The target is the antirestriction protein from Gammaproteobacteria.

Target sequence: MKTARQQFLIQSQLVSDEQRLAFLPKHLNKEYLSFESSVYRVMDTICGNYNGGYWDFFELGNNGFYMAPHSSESFTIFVHGNGYEGSVSCDAAGIIATTYALNNLAWLTESEELIDKYYSLLDFARQHPEFRQIFAAID

Starting binder sequence: SPVAEAMAIAKIALEAILDYAKGGVPISPEKVKEVHDVIDLLDKADDDDVEALARARALIREYMEENGRQRL

Folding the sequences together gives this model.
């Protein structure tokens, strides 16, 4: 069971500087600038100790993607709508913010492609070490 | 072909530079012209034009070095 699961784990790959400019347009077509802004806005809303900075992009082996702050600090998350409060890694914070931005944009545009990206990211989040915190935050 | 695929990706990156400029990210008129010229080169390139690909990648690298990671 462990061996079979390891063979089917969703891989995460840091996007190189060379590939970075094409990354969001590749996944999101014409909506990528709005999406990027939405991610930053979600992070500003839910994370009191977020103060901008550089973000990394991650390609997922199931055709999904996410963005995450390039940081070694823990981020304090508070989600007003469901009352979640907790501290998570920068990677988990990025997954949370990306998930909210994908969900919002998918329903505003009724885009099946964005809905697919949303579910691809949730599948990756289920295997994440912080899945309990992530799923509590996006509930 | 692998070269043709890489040129398509490079063209997407160059077009993103122009999209960010339209959104207010500062860029010199000289750089805008350069980006347009290289996009035109890629549009005219044969499927295995490694020199056009190298030119596009050089311009993308130059842009990333000048604008840093904070602008993307």
């Amino acid at each position: 069971m462990k061996t079979a699961r390891q063979q089917f784990l969703i891989q995460s790959q840091l996007v190189s500087d060379e590939q970075r400019l094409a990354f969001l347009p590749k996944h999101l077509n014409k909506e990528y600038l709005s999406f990027e802004s939405s991610v930053y806005r979600v992070m500003d809303t839910i994370c009191g100790n977020y103060n901008g900075g550089y973000w990394d992009f991650f390609e997922l082996g199931n055709n999904g993607f996410y963005m995450a702050p390039h940081s070694s600090e823990s981020f304090t998350i508070f989600v007003h709508g469901n009352g979640y409060e907790g501290s998570v890694s920068c990677d988990a914070a990025g997954i949370i913010a990306t998930t909210y931005a994908l969900n919002n944009l998918a329903w505003l545009t009724e885009s099946e492609e964005l809905i697919d990206k949303y579910y691809s990211l949730l599948d990756f989040a289920r295997q994440h070490p912080e899945f309990r915190q992530i799923f509590a935050a996006i509930d | 072909s692998p070269v043709a695929e890489a040129m398509a990706i490079a063209k997407i990156a160059l077009e993103a530079i122009l999209d960010y400029a339209k959104g207010g990210v500062p860029i010199s008129p000289e750089k805008v012209k350069e980006v347009h010229d290289v996009i035109d080169l890629l549009d005219k390139a044969d499927d295995d034009d490694v020199e056009a690909l190298a030119r596009a990648r050089a311009l993308i690298r130059e842009y990333m070095e000048e604008n840093g990671r904070q602008r993307l």

All structures and effects on binding described here come from computational prediction, not from laboratory measurement.

What does A13W, in the binder's first helix, do to the starting design? Predicted binding is reduced. A13 rests against target L21, and with tryptophan there the binder can no longer be placed reliably. The space probably suits a methyl group better than a bulky double ring.

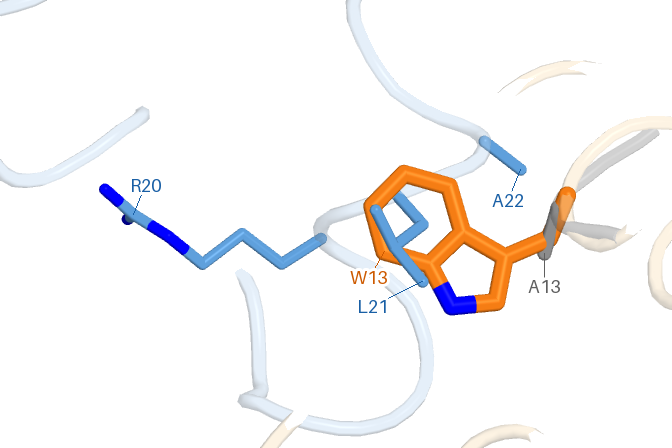
A13W overlaid on the earlier pose, with the old side chain in gray, the new one in orange, and target R20, L21 and A22 in blue. Each close-up shows one of several predicted models, with close polar atoms joined by dashes; the description keeps to bonds found in a majority of the models.

How does A16I, one helical turn along, compare with the start? It is a poorer predicted binder. A16 only grazes target L21, P25 and Y32, which might suggest room to grow, yet isoleucine leaves the binding arrangement uncertain. A small side chain may be what lets this helix lie close to the target.

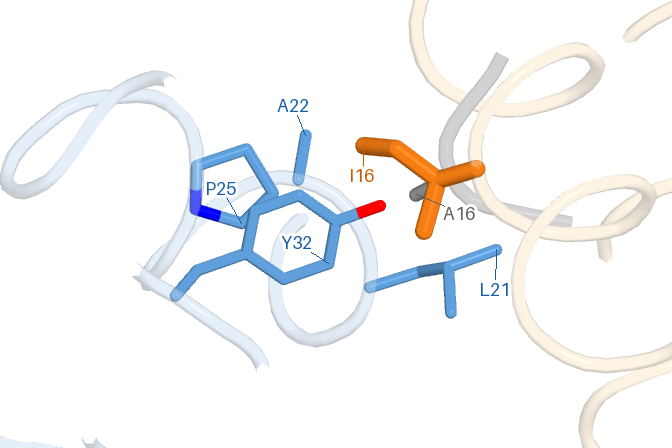
A16I beside target L21, A22, P25 and Y32.

What follows from M64W in the binder's third helix? Computed binding goes down. M64 lies against target R20 and L21, whereas the tryptophan design has no dependable pose. Flexible methionine can plausibly mold itself to these residues in a way a rigid ring cannot.

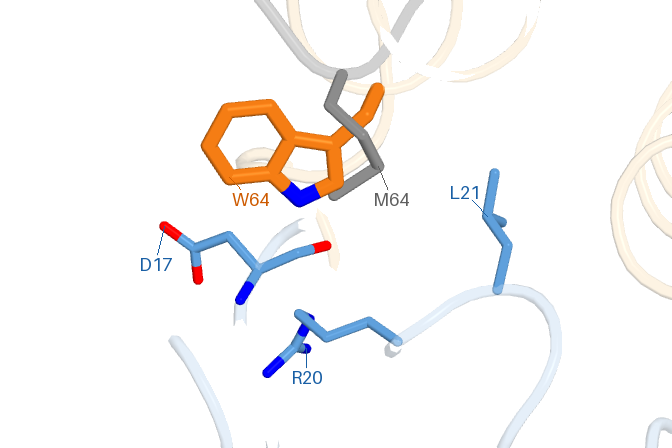
M64W with target D17, R20 and L21.

How does the binder fare with Y20I in its first helix? It underperforms in silico. Y20 nestles against target Y32, L33 and E36 and forms a hydrogen bond with E36. Isoleucine has neither the aromatic ring nor the hydroxyl, which may be why no convincing complex emerges.

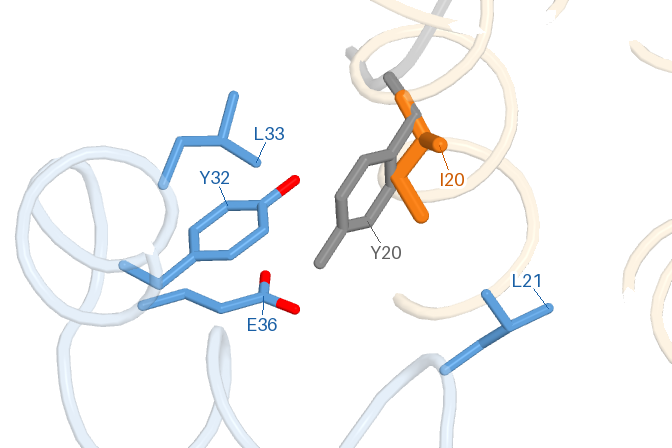
Y20I overlaid on the earlier pose, among target L21, Y32, L33 and E36.

What happens when I9E puts a charge early in the first helix? Predicted binding is improved, and this design becomes the current lead. Isoleucine and glutamate both just brush target Q19 and A22, so the contacts do not explain the gain.

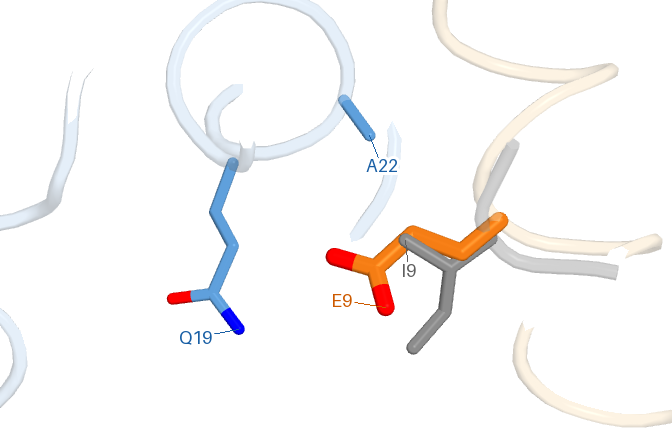
I9E next to target Q19 and A22.

With I9E carried forward, what is the effect of D19A in the same helix? Computed binding drops. D19 leans on target Y32 and hydrogen-bonds to it, while alanine makes only glancing contact with target Y32 and L33. The likely cost is the carboxylate, a good acceptor for a tyrosine hydroxyl.

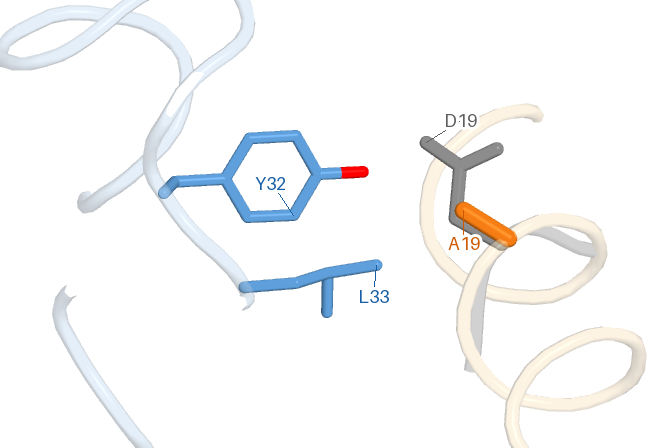
D19A near target Y32 and L33.

Where does E9V+L72I, which alters the first helix and the binder's last residue, rank against the current lead? It is the poorer predicted binder. Valine keeps a faint contact with target A22 but not Q19. In the terminal loop, L72 skims target E36 and Y40, and isoleucine settles more fully against Y40. That added packing does not deliver a net gain, though the two mutations cannot be judged separately.

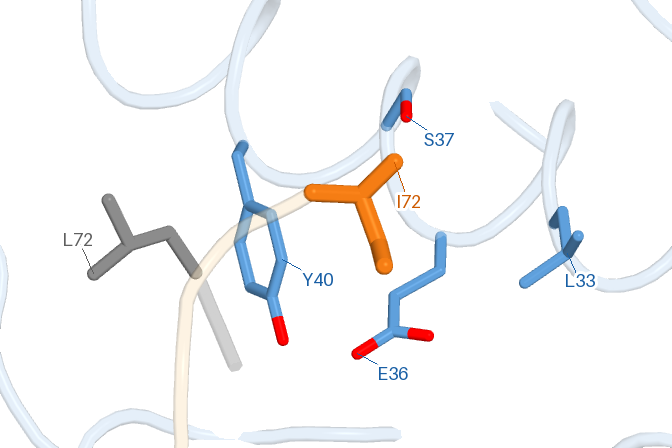
L72I with target L33, E36, S37 and Y40, the old binder superimposed on the new pose.

What comes of R69L+R71P, both in the terminal loop? Predicted binding is greatly reduced. In the current lead, R69 lies against target Y54, and R71 lightly touches target E36, Y40 and G53. The new design has no trustworthy placement. It removes two positive charges near acidic target residues and restricts the backbone, and either mutation or both could be responsible.

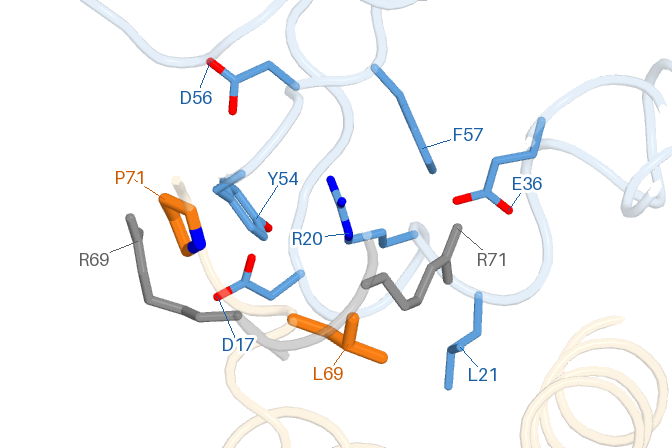
R69L+R71P overlaid on the earlier pose, with target residues including D17, R20, E36 and Y54.

What about R69M by itself? The design underperforms the current lead in silico. Arginine's packing against target Y54 gives way to marginal contacts with target D17 and Y54. Methionine is long and flexible, but it lacks the flat, charged guanidinium group that probably suits the tyrosine ring.

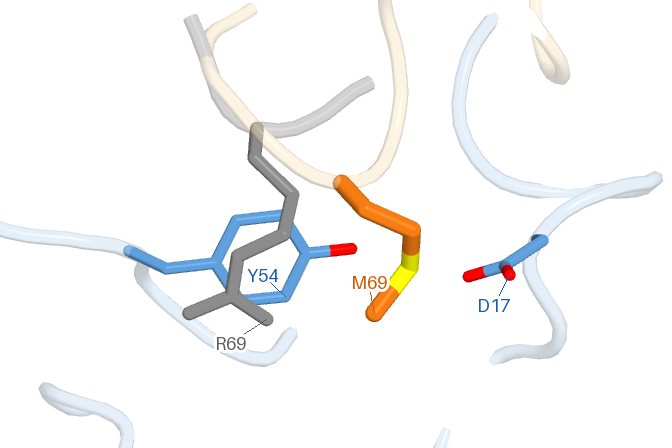
R69M beside target D17 and Y54.

How does a small polar residue do at that loop position, in R69T? Computed binding falls. Threonine scarcely reaches target Y54, against which arginine packs. Polarity alone seems insufficient here, and length, positive charge or both may matter.

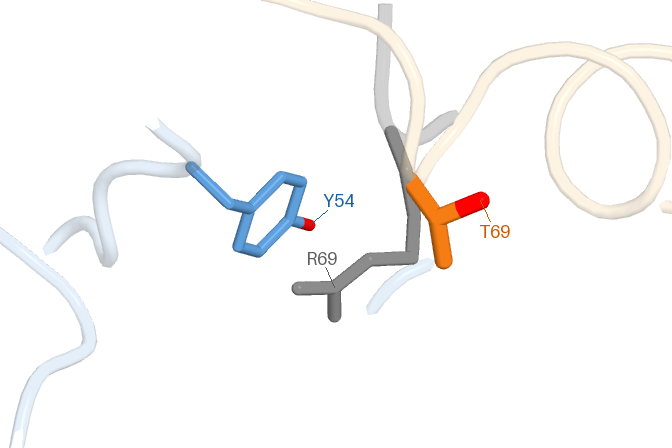
R69T beside target Y54.

Back in the first helix, what does D19Y do? It gives a far poorer predicted binder. D19 hydrogen-bonds to target Y32 and rests against it, and the tyrosine design yields no reliable complex. Taken with D19A, this suggests that the site favors a compact hydrogen-bond acceptor over either a methyl group or a large ring.

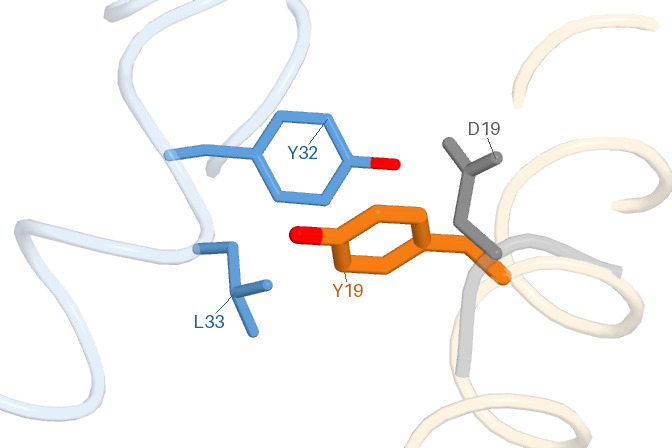
D19Y with target Y32 and L33.

Which way does G23V, toward the end of the first helix, move the prediction? Computed binding goes up, and G23V joins I9E in the current lead. Glycine has no consistent contact with the target, whereas valine packs against target L33, plausibly extending the hydrophobic interface. A salt bridge also appears elsewhere, between binder R61 and target E18, so the benefit may not be entirely local.

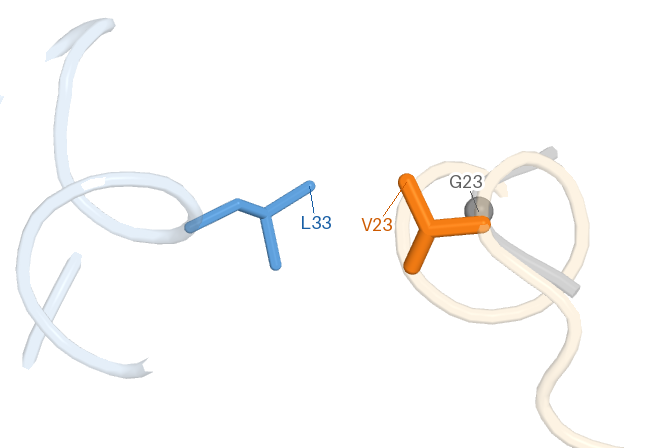
G23V next to target L33.

On this background, what is the result of Y20E? Predicted binding is sharply reduced. In the current lead, Y20 sits among target L21, Y32, L33 and E36, hydrogen-bonding to the last. With glutamate, the binder's position becomes uncertain. Losing the ring while bringing a negative charge toward target E36 could explain why this setback is larger than that of Y20I.

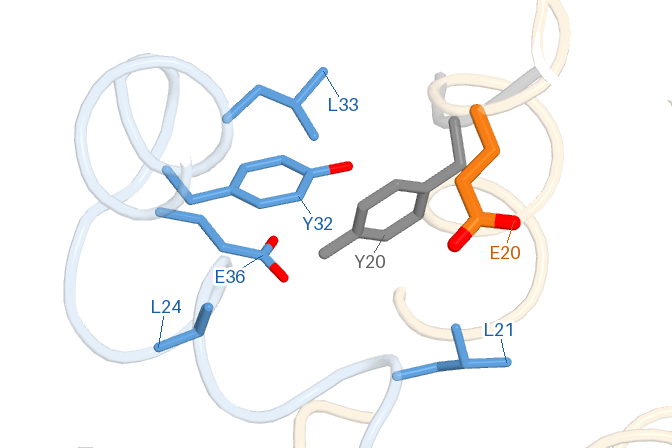
Y20E overlaid on the earlier pose, amid target L21, L24, Y32, L33 and E36.

How does E9F+R69K, spanning the first helix and the terminal loop, perform? It underperforms in silico. In the current lead, E9 now forms a salt bridge with target K26, which phenylalanine trades for packing against target Q19 and A22. R69 pairs with target D17 and lysine preserves that pairing, but the bridge from binder R61 to target E18 disappears. The lost charge pairs are a plausible cause, although neither mutation is tested alone.

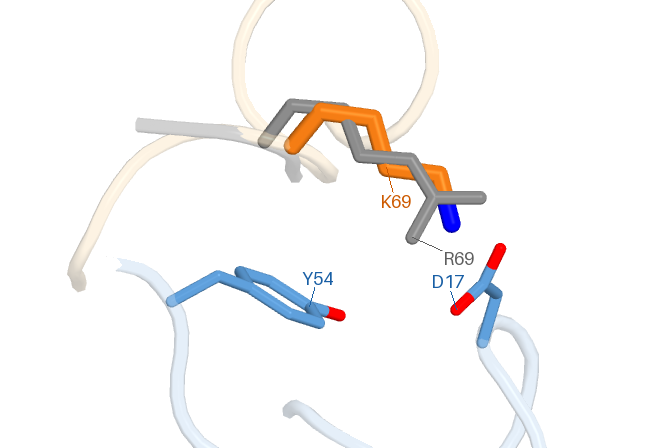
R69K with target D17 and Y54.

What does R61K+R71P, in the third helix and the terminal loop, bring? The design is a better predicted binder and becomes the current lead, keeping I9E and G23V. K61 gives up arginine's salt bridge to target E18 and finds no steady partner. R71 lies against target G52 and G53, whereas proline only grazes target L21.

The gains appear at neighboring loop positions. Binder Q70 now hydrogen-bonds to target R20 and to the backbone of target W55, and binder L72 packs against target E36 as binder Y20 stops doing so. Proline may hold the loop in a useful shape, but its effect cannot be separated from that of R61K. The result does show that R71P, also part of R69L+R71P, can be accommodated in a design that retains R69.

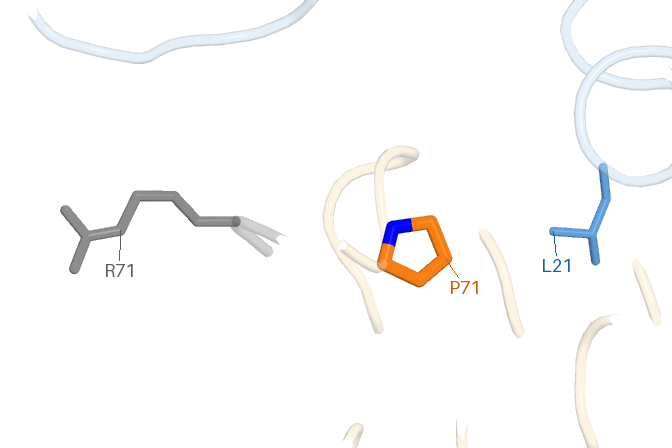
R71P near target L21, the old binder superimposed on the new pose.

How does A16I+L72R, in the first helix and at the chain's end, compare with the current lead? Computed binding goes down steeply. A16 packs against target L21, and isoleucine adds target A22, P25 and Y32. Arginine replaces leucine's packing on target E36 with a salt bridge, rests on target Y40 and makes a backbone-to-backbone hydrogen bond with target G53, which binder P71 now also touches.

However, the binder shifts on the target. Its E9 loses the salt bridge to target K26, and its I12 loses its packing against target A22 and P25. Since A16I alone also reduces predicted binding, extra bulk there may displace the helix, though L72R could contribute. New contacts at mutated positions can come at the expense of others.

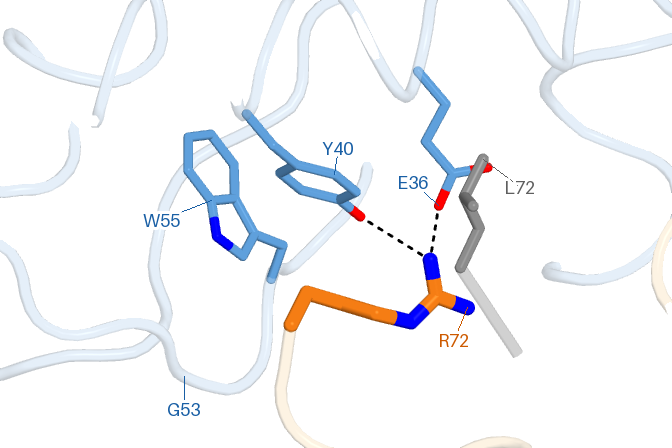
L72R with target E36, Y40, G53 and W55, the old binder superimposed on the new pose.

The best design overall carries I9E+G23V+R61K+R71P. It is a far better predicted binder than the start, and its interface is modelled with confidence.

Final binder sequence: SPVAEAMAEAKIALEAILDYAKVGVPISPEKVKEVHDVIDLLDKADDDDVEALARARALIKEYMEENGRQPL

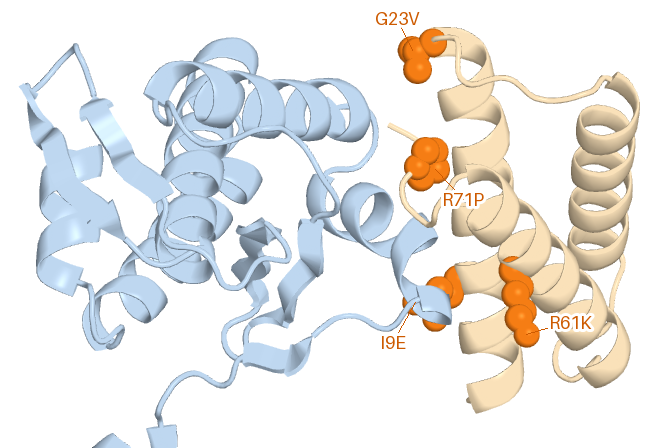
The whole final complex, with the target in pale blue, the binder in pale orange and the side chains that differ from the start as orange spheres.

The predictions favor a binder that surrounds target L21 with closely fitting side chains: A13, A16, I17 and Y20 from the first helix, and Y63 and M64 from the third. Among the residues tried, small ones do best at binder positions 13 and 16, and flexible methionine at 64. Hydrophobic packing continues on either side, with binder I12 against target A22, P25 and K26, and binder V23 against target L33.

Around this core, the predictions favor matched polar groups. Binder Y20 supplies both an aromatic ring and a hydrogen bond to target E36, the short acidic binder D19 hydrogen-bonds to target Y32, and binder E9 pairs with target K26. In the binder's terminal loop, position 69 prefers arginine, which bridges to target D17 and engages target Y54. With proline at 71, binder Q70 hydrogen-bonds to target R20 and the backbone of target G53 and W55, while binder L72 rests on target E36.

The predictions argue against added bulk at binder positions 13, 16, 19 and 64, against giving up the polar contact of D19 or the tyrosine at 20, especially for an acid, and against uncharged replacements for R69. They also disfavor extra local contacts that come with a loss of the first helix's existing ones.